The target was BPS1 (Protein BPS1, chloroplastic) from Arabidopsis thaliana. The site was a mostly helical surface with a hydrophobic patch among polar side chains, and the binder was a nanobody. All structures and outcomes here were computed by a structure predictor, and none has been tested experimentally.

Target sequence: ASSISKLVPKEKSDILTVSWMKQAMESLCETHNGIKTLITDLELPVSDWEDKWVDVYLDISVKLLDLCNAFSSELTRLNQGHLLLQFALHNLEANSPQNLSKAQSSLDSWKQHIVSKNPRIENCRAILSSLVQTLNLPKVKNSAKGKVLMRALYGVKVKTLYISGVFAAAFSGSSQNLMYLTVSNELPWAQSFMEVQNTMNAEIKNIFLSDGLTVLKELEAVASGVKKLYPAIQQGSIDPISLQPLKDSVTELSNGIDLVSKEVDCFFKILLSGRDTLLENLRSMGASTLQATSPKKAAGKNYRGF

Starting nanobody: EVQLVESGGGLVQPGGSLRLSCAASGFTFSSYYMHWVRQAPGKGLEWVATINQDGSETDYVASVKGRFTISRDNAKKSLYLQMNSLRAEDTAVYYCARGPDKSFWVDQRGQGTLVTVSS

Modelled complex:
Amino acid sequence: ASSISKLVPKEKSDILTVSWMKQAMESLCETHNGIKTLITDLELPVSDWEDKWVDVYLDISVKLLDLCNAFSSELTRLNQGHLLLQFALHNLEANSPQNLSKAQSSLDSWKQHIVSKNPRIENCRAILSSLVQTLNLPKVKNSAKGKVLMRALYGVKVKTLYISGVFAAAFSGSSQNLMYLTVSNELPWAQSFMEVQNTMNAEIKNIFLSDGLTVLKELEAVASGVKKLYPAIQQGSIDPISLQPLKDSVTELSNGIDLVSKEVDCFFKILLSGRDTLLENLRSMGASTLQATSPKKAAGKNYRGF
Amino acid sequence: EVQLVESGGGLVQPGGSLRLSCAASGFTFSSYYMHWVRQAPGKGLEWVATINQDGSETDYVASVKGRFTISRDNAKKSLYLQMNSLRAEDTAVYYCARGPDKSFWVDQRGQGTLVTVSS
């Protein structure tokens, strides 16, 4: 009942922070583990449930795996930018004219890098749009287990779509990916979700209206620190004490990216495991192999990096 | 077809030494800055060392300076990292990386070689 309201941070200024993104992804992991447990406890699939349930779950899970791969790709790209920051800070500390020139080149490359588009993030819009087009509460034949499961899957899909849309908006720097979902009024949590969505979307839009280089707070803190240092770099006079705030923000960004990456990987593994479990259960029931193949890496190569 | 293939990783005790190698192919090796970067389990990428085109300039992250030595052999199209006095915190996958210029932009890297420093 209150699981959705936990997405609203205590401070509105905490939305689109790495801490919030970690918490949001943890919430998705818990939610999808719950569906996996339901699959096990209800011994799914059962003969009185039509292929609709199986098709819904498999379609959602494949598209969510694709989203996870896109998010991991962006986090990897940001890690490459982190190398530029490390090298720049090293040279700023050395503080010779040659070192300051190298630092400026690295910071210039970093600025260009963080504003560049990631084609995999741009593709998230299509994936999310496809998921939204099938967002409905299907009717289940006279099956109490099927009705409970379909309502649970609908709620999981709504929550997952909303959070994924926020991640896509944050990584793309565009509010076009921000979700405005309409949900069935028949569900007891629907009004609560609509209030959460309205509150969160209003604050996110305010962040997009700011004059920052990026919408991720930890990344913008680094960008601001870099901007403040440019005049001193060009004048050739860097006070080593003035570097500490930038060093702190770079460390905070790096640690945050690592934590979000870990949670995205966890989510990917949960989705894949749930998918594999369902397909194994279908195989043991003697049912024909589902239209979607059962390869563990159907969404692409199995790696996190270049 | 740019390829960078690392080798020489393995298990070593603290205080020990390893020498990493990277064989390059598919590009003019002597025209590029070369780097070693590493990734500890569950962590992001960390720059380790850099060497310019002819090997006349090298640079190291503070945590490895004095312990690690980067070198290159342009005739053999090979990059090396001599790692001495290894510590547990040096445990990571080590990647050979190529950069086109002094800005430290990495445009290619290998698959990596694992170094484990364990007592």

Numbering is sequential along each chain and follows no antibody scheme. In the starting model, F104 and W105 of the nanobody's CDR3 covered target L83, L84, F87 and H113, while the neighbouring S103 lay against target S105 and S106. Framework residues V37, L45 and W47 met target L83, Q86, F87 and H90. From CDR2, D59 hydrogen-bonded to target H90, and E57 formed a salt bridge with target K102. Each mutant was made from, and compared with, the best design at that point, called the parent sequence.

F104I, in CDR3, was predicted to be slightly deleterious. The phenylalanine had touched target L83, L84 and F87, whereas isoleucine reached only the last two. Next door, binder S103 lost its packing against target S105 and its backbone hydrogen bond to S106.

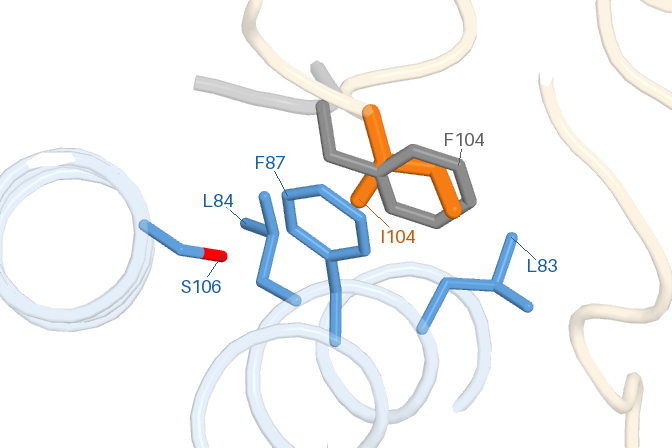
F104I beside target L83, L84, F87 and S106, with the old side chain in gray, the new one in orange and target residues in blue. Each close-up shows one of several predicted models, with close polar atoms joined by dashes; only those that persist from model to model count as bonds in the text.

F104V was predicted to be neutral. Of the three hydrophobic target residues, valine kept only F87, and binder S103 lost the same contacts as with isoleucine. Binder V106, however, now rested on target L83, which may have compensated for the smaller side chain.

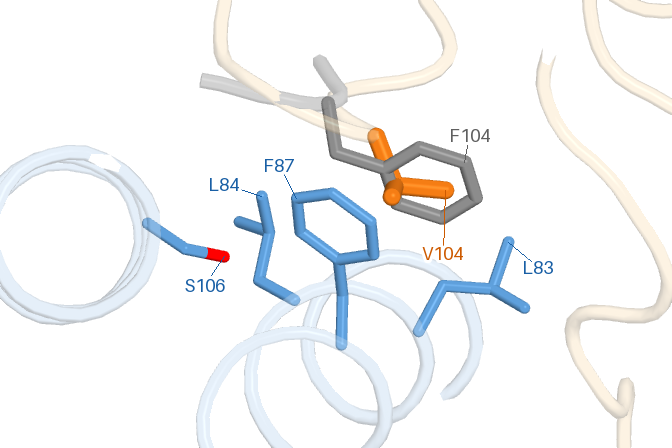
F104V with target L83, L84, F87 and S106.

F104Q was predicted to destabilize the complex. Glutamine gave up the hydrophobic patch and hydrogen-bonded to target H113. The nanobody shifted, and its W105 left H113 for target L83 and F87. A polar amide was probably a poor match for the surface that the ring had covered.

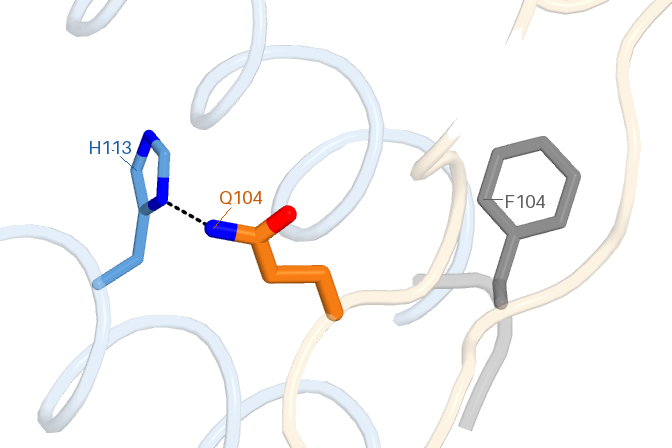
F104Q with target H113, the old binder superimposed on the new pose.

F104L gave a predicted gain and became the parent sequence. Leucine kept target L83 and F87 and let go of L84. Unlike isoleucine and valine, it does not branch next to the backbone, and it left the contacts of binder S103 intact. Its shape may have suited the loop, though the contacts alone do not explain why it outranked phenylalanine.

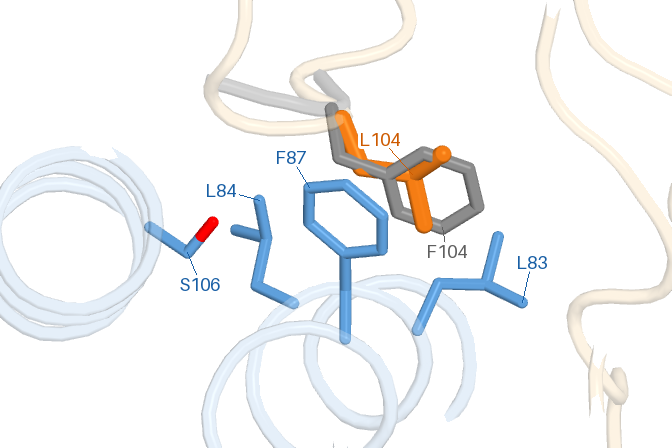
F104L with target L83, L84, F87 and S106.

K102I, also in CDR3, was predicted to be tolerated, ranking about level with the F104L parent. The binder's lysine had hydrogen-bonded to target S101 and packed against the target's own K102. Isoleucine kept only the packing. Elsewhere, binder L45 reached target N79 and the backbone of binder V106 bonded to target Q80, but binder E57 lost its salt bridge. These changes may have cancelled out, and the mutation was not kept.

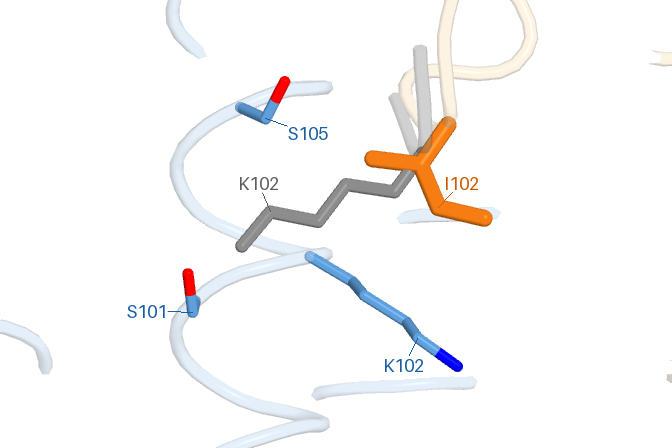
Binder K102I with target S101, K102 and S105.

The K102Y mutant ranked lower than the parent sequence. Tyrosine also lay against target K102 without the bond to S101, but now binder W105 lost contact with target L84 and H113. The bulky ring may have been accommodated at the tryptophan's expense.

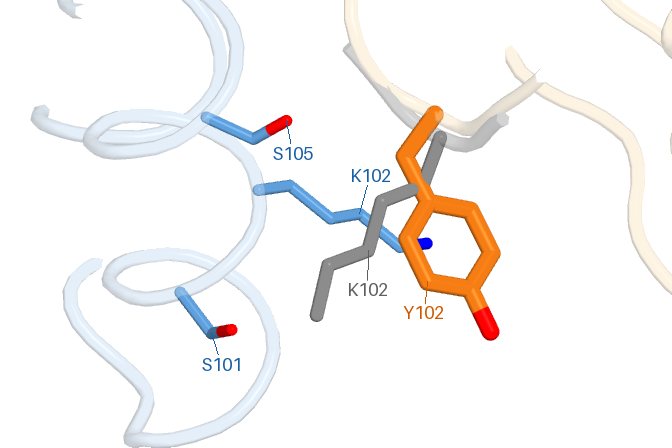
Binder K102Y with target S101, K102 and S105.

D107R, further along CDR3, was predicted to be severely damaging. The aspartate had no persistent contact with the target, yet with arginine the nanobody could not be placed reliably at all. No lost contact accounts for this. The aspartate may have supported the loop's conformation, or the charge reversal may have been unfavorable.

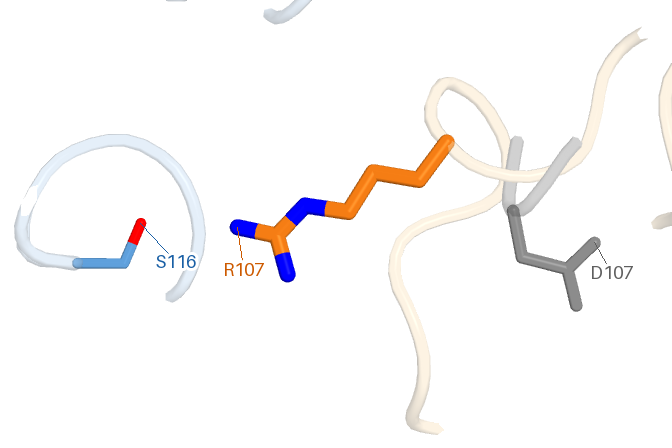
D107R with target S116.

K102V was predicted to be beneficial, making K102V/F104L the parent sequence. Valine retained the packing on target K102, while the bond to target S101 and the salt bridge from binder E57 disappeared. Removing a positive charge beside a target lysine could have helped, but isoleucine and tyrosine did that too, with no gain. Valine's compact size is therefore a plausible part of the explanation.

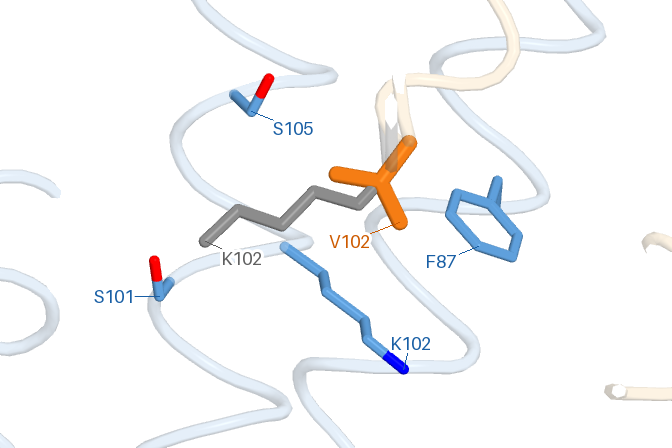
Binder K102V with target F87, S101, K102 and S105.

S103W produced a large predicted loss. In the parent, this CDR3 serine touched target S105 and hydrogen-bonded to S109 and, through its backbone, to S106. Tryptophan bonded to and packed against S109 alone, and binder W105 came off target L84. The E57 salt bridge returned and binder V102 gained target F87 and S105, but that was not enough. There was probably too little room for an indole so close to the helix.

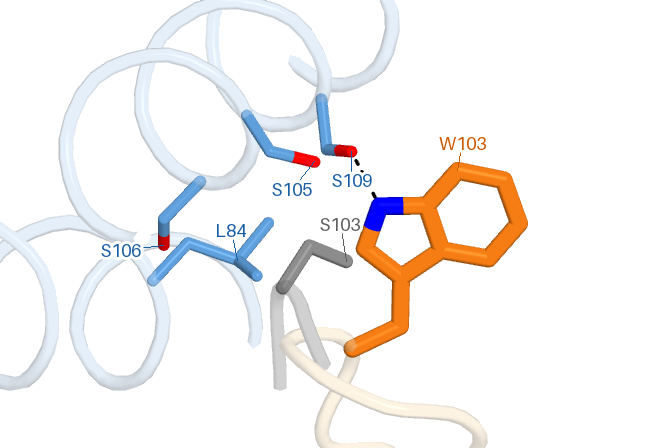
S103W with target L84, S105, S106 and S109.

Q108R, at the end of CDR3, was predicted to be deleterious. Neither glutamine nor arginine made lasting contact with the target. Binder L45 lost target Q80, while binder E57 and Y60 gained polar contacts with target Q98, K102 and H90. These scattered changes offer no clear reason for the drop.

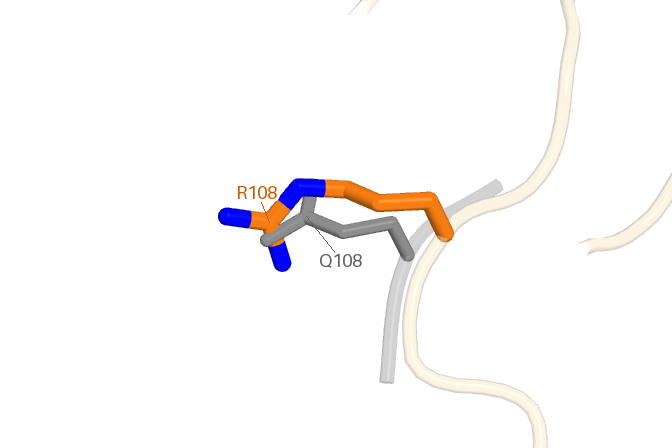
Q108R, with no target residue near enough to be shown.

Q108Y was predicted to stabilize the complex and was carried forward alongside K102V/F104L. Where glutamine had had no partner, tyrosine packed against R304 in the target's C-terminal tail. Binder E1 and V37 also met the tail, at N302 and F306, and binder L45 traded target Q80 for N79. An aromatic ring offers arginine a broad face to lie on, which may have helped hold the tail against the nanobody.

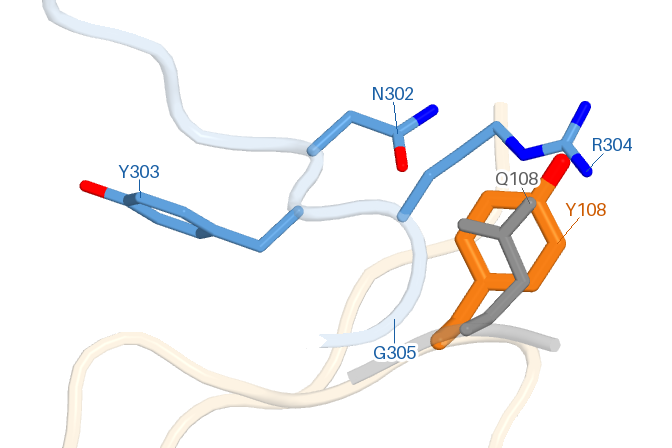
Q108Y with target N302, Y303, R304 and G305.

W105Q ranked lower than this new parent. The CDR3 tryptophan had spanned target Q80, L84 and H113, while glutamine only grazed L84 and S109. The nanobody moved, and its E1, V37 and L45 lost their contacts with the tail. The large ring seems to have both covered the helical surface and helped set the nanobody's orientation.

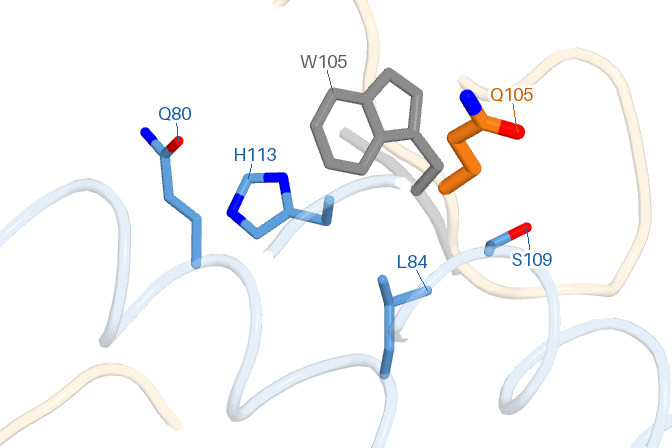
W105Q with target Q80, L84, S109 and H113.

For D107V, the predicted loss was large. In the current parent, the aspartate shared a main-chain hydrogen bond with target G305. Valine held no consistent contact, the pose changed, and binder E1, V37 and L45 again parted from the tail. Valine has the same backbone groups, so the effect was presumably indirect. Given the D107R result, a role for aspartate in shaping CDR3 would fit both mutants.

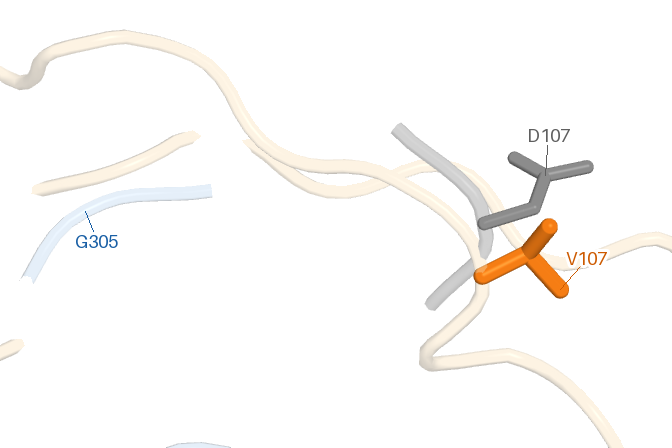
D107V with target G305.

Y108S was predicted to be strongly deleterious. Serine lost the packing on target R304 and found no other partner. The contacts of binder E1, V37 and L45 with target N302, F306 and N79, respectively, had arrived with tyrosine and now left with it. This suggests that the ring mattered and that a hydroxyl alone could not replace it.

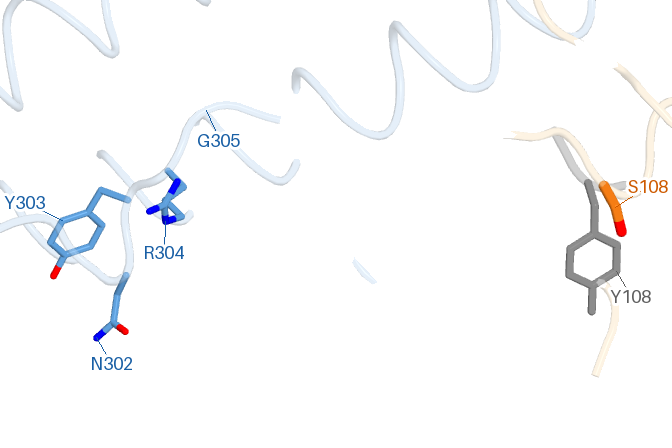
Y108S with target N302, Y303, R304 and G305.

The best design overall was K102V/F104L/Q108Y, which ranked far higher than the start and had a confidently predicted interface.

Final nanobody: EVQLVESGGGLVQPGGSLRLSCAASGFTFSSYYMHWVRQAPGKGLEWVATINQDGSETDYVASVKGRFTISRDNAKKSLYLQMNSLRAEDTAVYYCARGPDVSLWVDYRGQGTLVTVSS

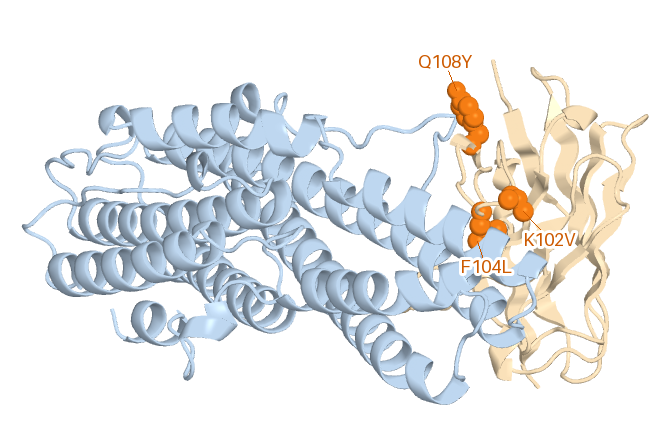
The final complex, with the target in pale blue, the nanobody in pale orange and the side chains of K102V/F104L/Q108Y as orange spheres.

The predictions favored a binder that engaged both the helical surface and the tail of BPS1. On the helices, that meant a compact valine at binder position 102 against target K102, a small serine at 103 beside target S105 and S106, leucine at 104 on target L83 and F87, and tryptophan at 105 across target Q80, L84 and H113. For the tail, it meant tyrosine at 108 against target R304, with aspartate retained at 107. Binder V37, L45, Y95, A97, V106 and R109 surrounded target F306, and binder W47 and D59 met target H90, although none of these positions was varied.

The predictions disfavored bulky aromatics at binder positions 102 and 103, glutamine in place of the hydrophobic residues at 104 and 105, and arginine or serine at 108. They also weighed heavily against both replacements of D107, including one made when that residue had no lasting contact with the target.